Biochemist: The target is YneQ, from Bacillales: MAFGIKKEELNLWKAVVASGEVALLTHYWYDERFPQYNTVTKAGCSNRQKLIRWGKSHGLKEEWLHERECFPHFDLIGKQEEEIVQIERKSNNAVLINGIK

The starting minibinder is: SEELRRRKRGLLRLIDRLRRKGADFARKNRPSPDEERFLKKLARFSDILEEQVLSIDESWSIDDQRTILNGVKFNIMLIFAKLNRMIAEAEAAN

Co-folded model of the target and the binder:
Amino acid sequence: MAFGIKKEELNLWKAVVASGEVALLTHYWYDERFPQYNTVTKAGCSNRQKLIRWGKSHGLKEEWLHERECFPHFDLIGKQEEEIVQIERKSNNAVLINGIK
Amino acid sequence: SEELRRRKRGLLRLIDRLRRKGADFARKNRPSPDEERFLKKLARFSDILEEQVLSIDESWSIDDQRTILNGVKFNIMLIFAKLNRMIAEAEAAN
Repeated sequence: MAFGIKKEELNLWKAVVASGEVALLTHYWYDERFPQYNTVTKAGCSNRQKLIRWGKSHGLKEEWLHERECFPHFDLIGKQEEEIVQIERKSNNAVLINGIK
Repeated sequence: SEELRRRKRGLLRLIDRLRRKGADFARKNRPSPDEERFLKKLARFSDILEEQVLSIDESWSIDDQRTILNGVKFNIMLIFAKLNRMIAEAEAAN
């Protein structure tokens, strides 16, 4: 379950995602199945096709997309999370909401 | 509200109890590499959960404050459950 994010960070992520930009929000996460990982990064966008294209540029498959919460999003963990967040810090193709990573 | 302050204090005490129980396990046992990884995570997540409780703004709506407190409690209970299973396994092995 997600924890360690501020109310303001979640609200900003929702607003940016709703505006049609790709936005990344990192939160802490406890899951016994993944003992080596502490965080999940949610990459979302209200524009589904834009999000799919962004995801493909990072090697993410369309079928990994989740739509159960407010907006379409990818859930990124592990090495993939780390690499994508590092790339986006430099490229600014997505909006990084917080700096936990 | 007095209810929310009471819940906040209770969760802070629960986090301290989790820390102590983790430390006690490490003193009484020789943790495996996997157990040591979990104990490091327990310590780190206890600090993060504690900070989240302490950062609750009393000016927020009652429901917003409750949402944070409920989420913190949920995560504490998951971590406790894992630690308790580790303790039980160590006791059964002796």

Structural biologist: Every structure and binding effect we discuss is a computed prediction, not a measurement.

Biochemist: The binder's Ile79, in helix 3, rests against the target's Tyr30. Is Ile79Met predicted to weaken or strengthen binding?

Structural biologist: Neither; predicted binding is steady. Methionine still meets Tyr30, probably offering similar nonpolar surface. Ile79 stays.

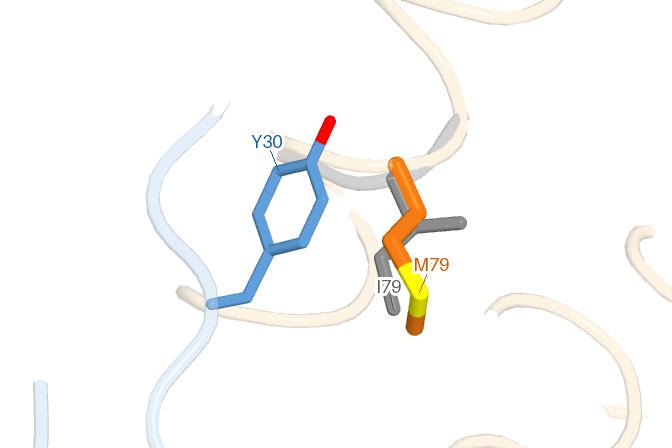
Ile79Met beside the target's Tyr30, with the old side chain gray, the new one orange and target residues blue. Dashes in these pictures mark polar contacts in a single prediction; only those that persist from model to model count as bonds in the text.

Biochemist: In helix 2, Lys41 touches the target's Tyr30 and hydrogen-bonds to the backbone of Pro35 and Tyr37. In helix 3, Asp64 forms a salt bridge with the target's Lys7. Does Lys41Gln+Asp64Gly improve predicted binding?

Structural biologist: No, it declines sharply, and no reliable binding arrangement emerges. Glutamine is shorter and uncharged, while glycine removes the acid and may loosen the helix. Either could be responsible.

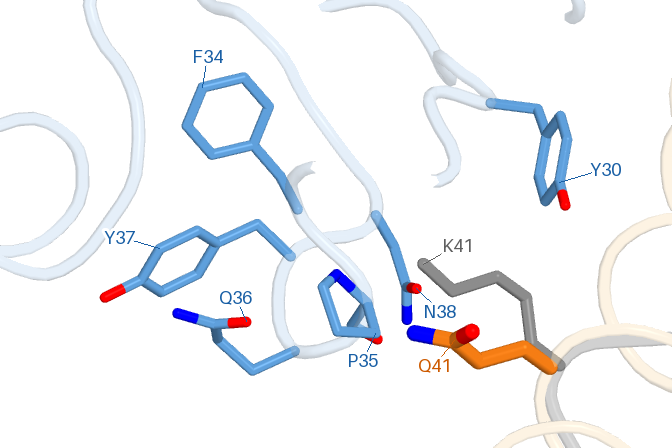
Lys41Gln, laid onto the earlier design's pose, near the target's Tyr30, Pro35 and Tyr37.

Biochemist: Arg44, in helix 2, only grazes the target's Asn38. Would Arg44Phe hurt the modelled grip?

Structural biologist: No, it is predicted to improve it. The new ring lies against the target's Tyr28, apparently turning an underused position into an aromatic contact. This becomes the best design so far.

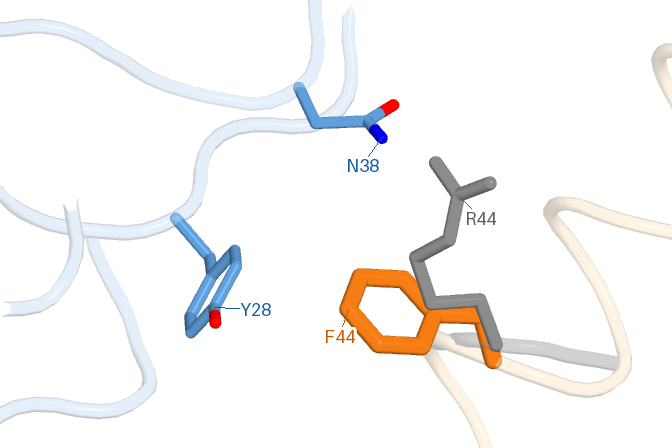
Arg44Phe with the target's Tyr28 and Asn38.

Biochemist: Back to Ile79, against the target's Tyr30. With Ile79Thr, do we lose predicted affinity?

Structural biologist: Yes, it falls steeply, with no dependable placement on the target. Since methionine is tolerated, threonine is probably too small or too polar to cover that ring.

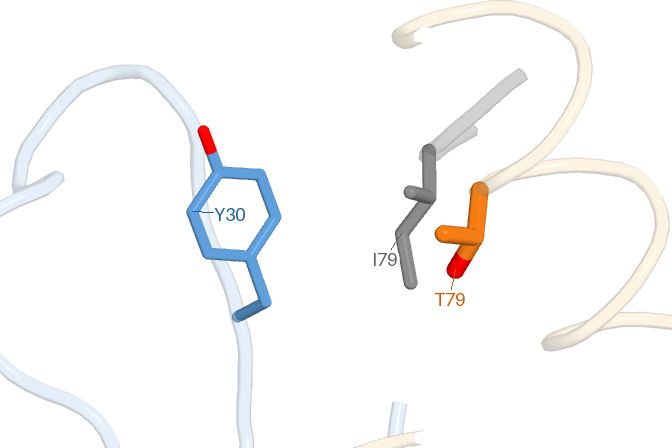
Ile79Thr beside the target's Tyr30.

Biochemist: Phe38, in helix 2, also leans on the target's Tyr30. Should Phe38Leu weaken or strengthen binding?

Structural biologist: It greatly weakens predicted binding, leaving the complex uncertain. Leucine is still hydrophobic, so this spot seems to need the size or flat face of a ring.

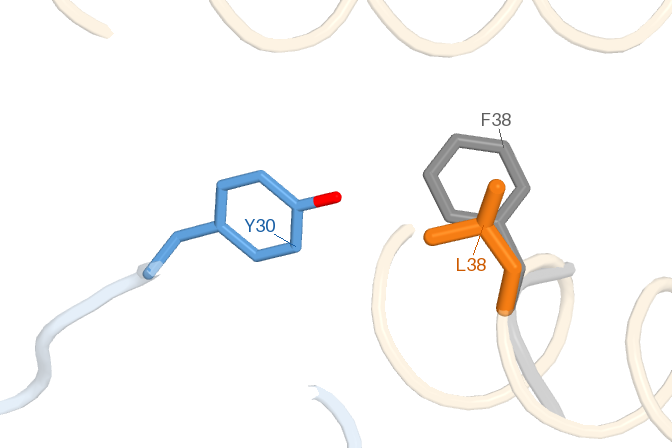
Phe38Leu beside the target's Tyr30.

Biochemist: Leu49, in helix 2, contacts the target's Phe3, and Leu78, in helix 3, contacts its Tyr30. Does Leu49Phe+Leu78Phe bind better than the best design so far?

Structural biologist: No, predicted binding is far poorer, without a convincing fit. One or both rigid rings may crowd spaces that suit leucine.

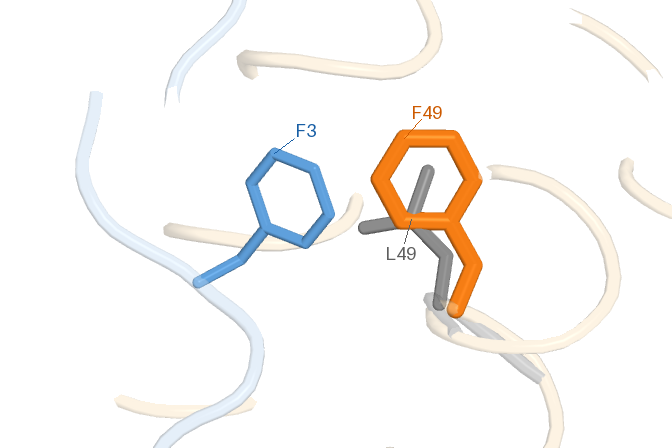
Leu49Phe beside the target's Phe3.

Biochemist: Gln52, in helix 2, hydrogen-bonds to the backbone of the target's Gly4. Asn75, in helix 3, bonds to the backbone of its Met1 and touches Met1 and Phe3. Would Gln52Met+Asn75Phe hurt the grip?

Structural biologist: Yes, the modelled grip is much weaker, and its geometry is unresolved. Neither replacement can reproduce an amide's hydrogen bonds, which may leave target backbone groups without partners.

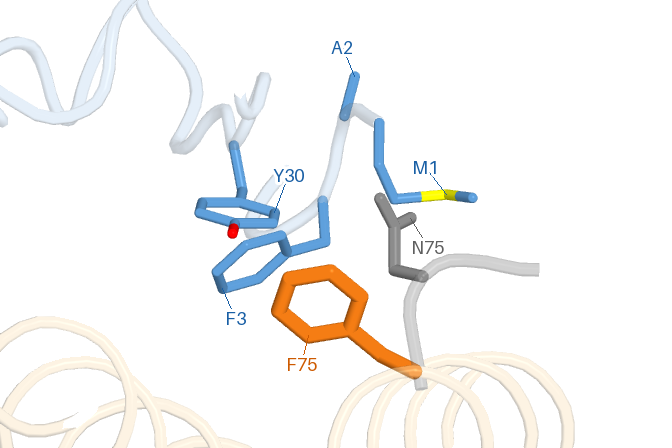
Asn75Phe with the target's Met1, Ala2, Phe3 and Tyr30.

Biochemist: Lys82, in helix 3, lies against the target's Glu32 and forms a salt bridge with it. If we make Lys82Arg, do we lose affinity?

Structural biologist: Yes, predicted affinity falls, though less drastically. Arginine only brushes Tyr30 and Glu32, and the bridge is gone. The charge is unchanged, so its longer, broader shape probably fits less well.

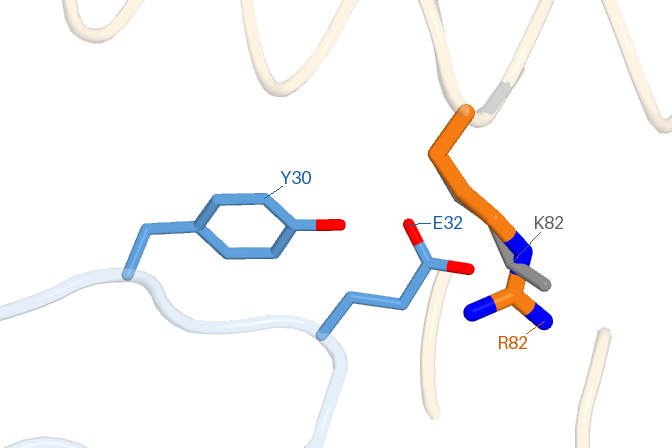
Lys82Arg with the target's Tyr30 and Glu32.

Biochemist: Trp60, in the binder's loop, rests on the target's Lys7. Does Trp60Tyr weaken or strengthen predicted binding?

Structural biologist: Neither; it is about level. Tyrosine keeps that contact and hydrogen-bonds to Lys7's backbone. The binder's Gln52 gains a bond to Ile5's backbone, Ser59 gains one to Lys7, and Asp64 switches its salt bridge from Lys7 to Lys14. This edge seems adaptable, but Trp60 stays.

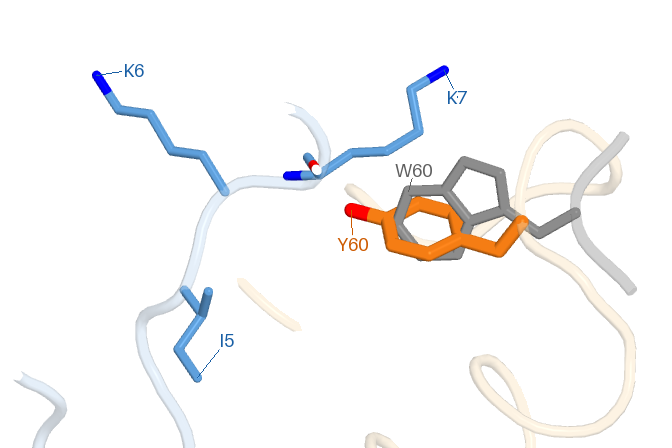
Trp60Tyr, with the old binder laid onto the new pose, near the target's Ile5, Lys6 and Lys7.

Biochemist: Phe38 meets the target's Tyr30, while Phe45, also in helix 2, nestles among its Phe3, Tyr28, Trp29, Tyr30 and Asn38. Does Phe38Met+Phe45Gly improve binding in this step?

Structural biologist: No, predicted binding collapses, and the binder finds no clear seat. Glycine presumably hollows out the aromatic center, though losing Phe38's ring could be costly too.

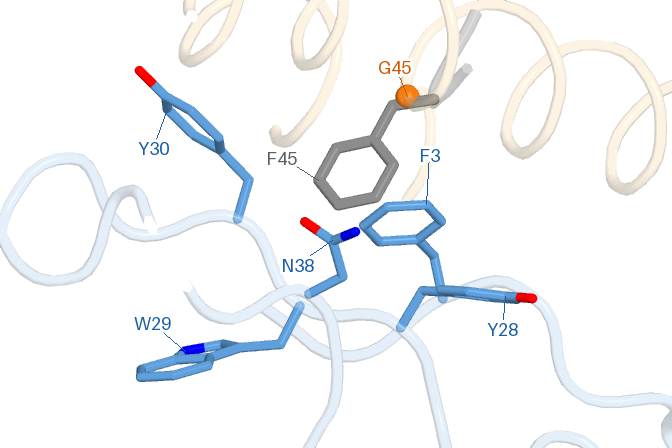
Phe45Gly, laid onto the earlier design's pose, among the target's Phe3, Tyr28, Trp29, Tyr30 and Asn38.

Biochemist: With Phe38 on the target's Tyr30, and Asp64 touching and salt-bridging its Lys7, would Phe38Ile+Asp64Thr hurt the grip?

Structural biologist: Yes, the predicted loss is large, with no trustworthy arrangement. Given the leucine result, removing Phe38's ring might suffice, so we learn little about Asp64.

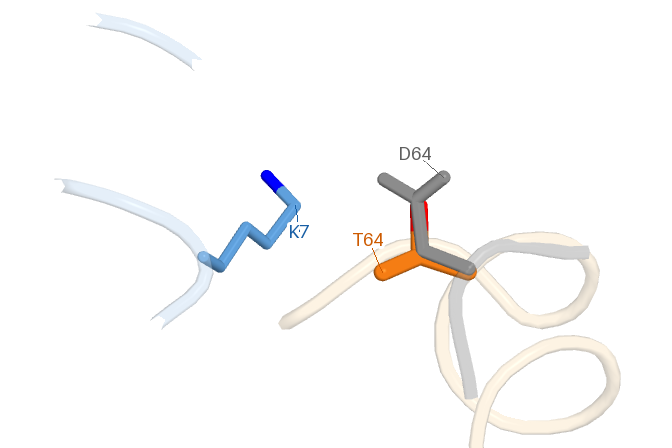
Asp64Thr, laid onto the earlier design's pose, beside the target's Lys7.

Biochemist: Lys41 now bonds to the target's Asn38 besides its earlier partners, and Gln52 holds the backbone of its Gly4. Does Lys41Leu+Gln52Tyr cost affinity?

Structural biologist: Yes, computed affinity plunges, and the binder's position is uncertain. Leucine cannot donate lysine's hydrogen bonds, and tyrosine may be too bulky for glutamine's place. Their effects cannot be separated.

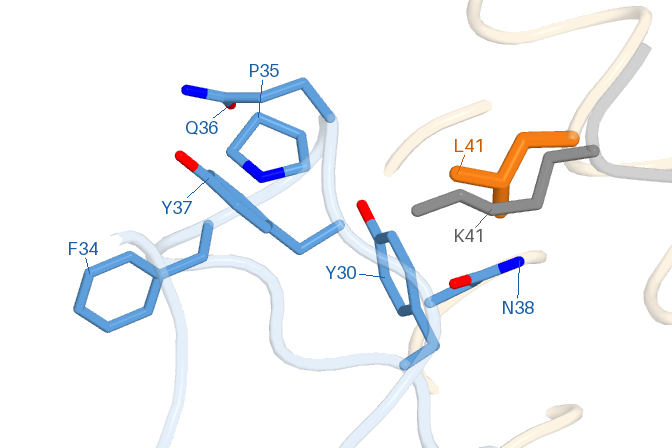
Lys41Leu near the target's Tyr30, Pro35, Tyr37 and Asn38.

Biochemist: Leu49 touches the target's Phe3, while Ala81, in helix 3, has no lasting target contact. Does Leu49Met+Ala81Arg weaken or strengthen binding?

Structural biologist: It strengthens predicted binding, giving a new best design so far. Met49 stays on Phe3, and Arg81 makes no lasting contact either. Gln52 adds a bond to the target's Ile5 backbone, Ser59 bonds to Lys7, Trp60 reaches Lys6, and Asp64 loses its bridge to Lys7. Flexible methionine may settle better against Phe3, but neither change can be credited alone, and similar shifts bring no gain with Trp60Tyr.

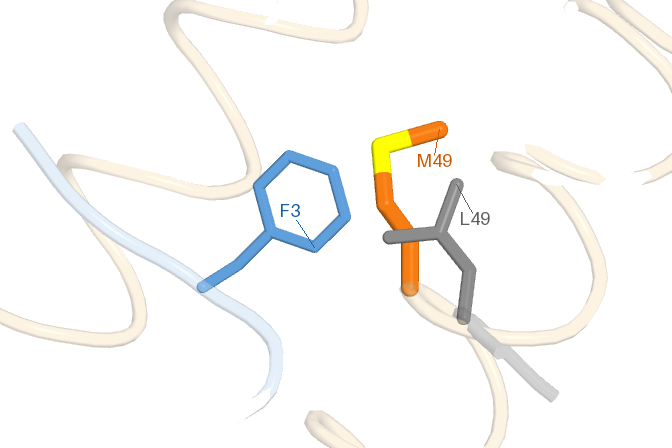
Leu49Met beside the target's Phe3.

Biochemist: Gln52 now holds the backbone of the target's Gly4 and Ile5, and the loop's Ser59 bonds to its Lys7. Does Gln52Ile+Ser59Tyr improve on that design?

Structural biologist: No, predicted binding drops heavily. Neither new residue keeps a stable contact. Phe45 leaves the target's Phe3 and Asp64 leaves Leu10, while Lys41 gains contacts with Phe34 and Pro35, and Phe44 with Asn38. The lost hydrogen bonds probably help anchor the target's N-terminal stretch.

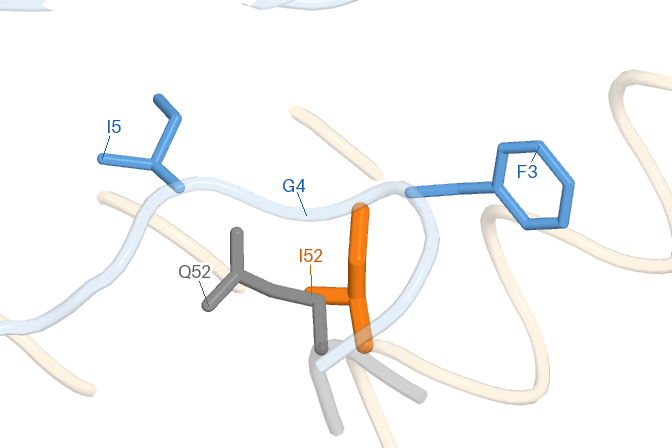
Gln52Ile with the target's Phe3, Gly4 and Ile5.

Biochemist: Lys41 retains its bonds to the target's Pro35, Tyr37 and Asn38. Asn75 now touches its Phe3 and bonds to Tyr30's backbone. Would Lys41Leu+Asn75Phe hurt the grip?

Structural biologist: Yes, severely in the prediction, which yields no credible complex. Both changes strip hydrogen-bonding groups from beside target backbone, a plausible cause, although neither is tried alone.

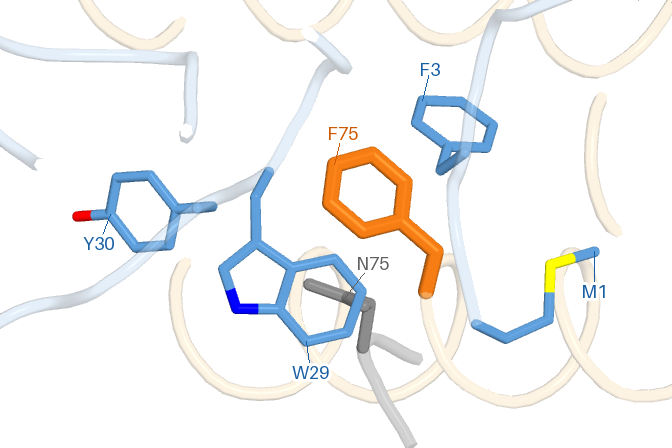
Asn75Phe with the target's Met1, Phe3, Trp29 and Tyr30.

Biochemist: Phe38 and Ile79 both press on the target's Tyr30. If we make Phe38Ile+Ile79Leu, do we lose affinity?

Structural biologist: Yes, predicted affinity is much lower. Leu79 still meets Tyr30, but Ile38 loses steady contact. Arg37 also slips off the target's Pro35, Phe45 off Tyr28, and Lys82 no longer nestles against Glu32. The missing ring is the likelier cause, consistent with Phe38Leu.

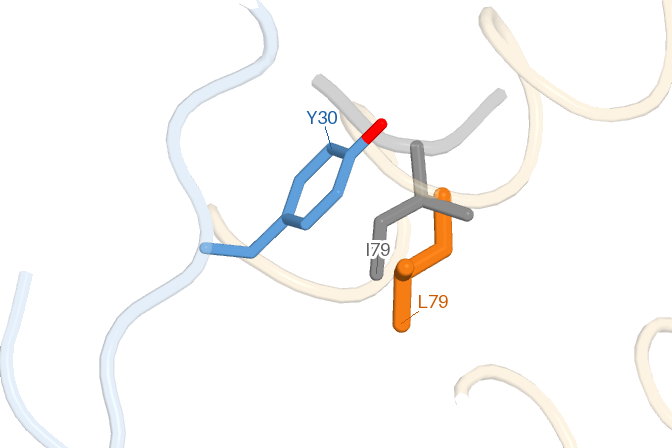
Ile79Leu beside the target's Tyr30.

Biochemist: Ile48, in helix 2, touches the target's Phe3 and Tyr28, and Lys82 salt-bridges its Glu32. Does Ile48Val+Lys82Ser weaken or strengthen binding?

Structural biologist: It weakens predicted binding by a wide margin. Valine keeps both partners, and serine touches Tyr30 and hydrogen-bonds to it and Glu32. However, the salt bridge disappears and Arg37 leaves the target's Pro35. Losing that bridge may matter, as with Lys82Arg, but valine's smaller surface could contribute.

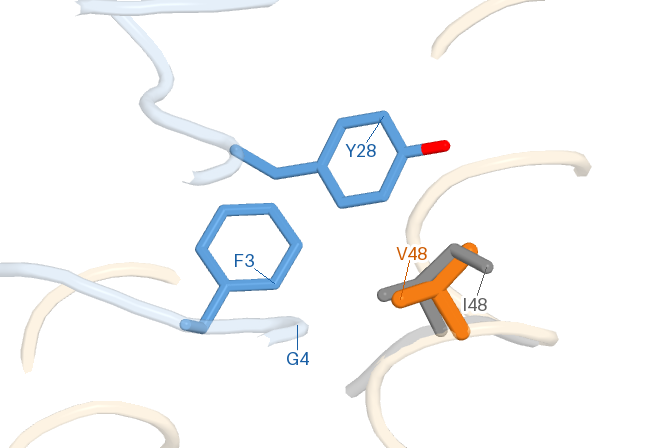
Ile48Val with the target's Phe3, Gly4 and Tyr28.

Biochemist: Which design is best overall?

Structural biologist: The one carrying Arg44Phe+Leu49Met+Ala81Arg, predicted to bind far better than the start, with a confidently modelled interface.

Its sequence is: SEELRRRKRGLLRLIDRLRRKGADFARKNRPSPDEERFLKKLAFFSDIMEEQVLSIDESWSIDDQRTILNGVKFNIMLIFRKLNRMIAEAEAAN

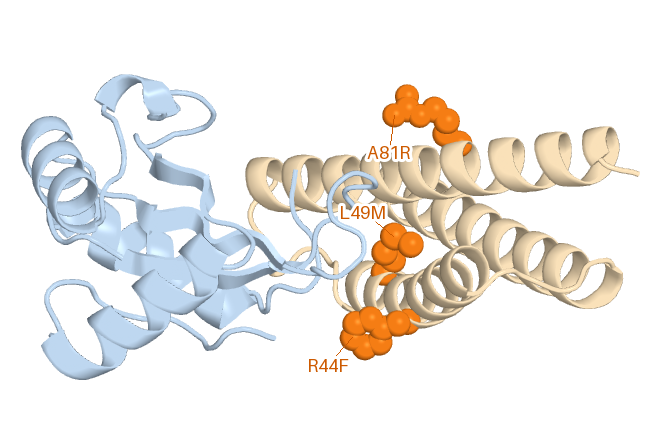
The final complex, with the target pale blue, the binder pale orange and side chains that differ from the start as orange spheres.

Biochemist: What does this target want from a binder?

Structural biologist: The predictions favor nonpolar cover for its exposed rings. Binder Phe45 sits at the center, with Phe44 on Tyr28, Ile48 and Met49 on Phe3, and Phe74 on Met1 and Trp29. The target's Tyr30 appears to want an aromatic ring at binder position 38 and sizeable aliphatic side chains at 78 and 79.

Around that core, they favor polar partners: binder Lys41, Gln52 and Asn75 for the target's backbone, and Lys82, alongside Arg85, for its Glu32. The evidence for the backbone partners comes only from paired changes. The edge near the target's Lys7 looks more forgiving, accepting tryptophan or tyrosine at binder position 60.

They argue against removing core rings, putting a small polar residue at 79, adding rings at 49 and 78 together, or replacing backbone-binding side chains with hydrophobic ones. Even a swap that preserves charge, such as Lys82Arg, can reduce predicted binding.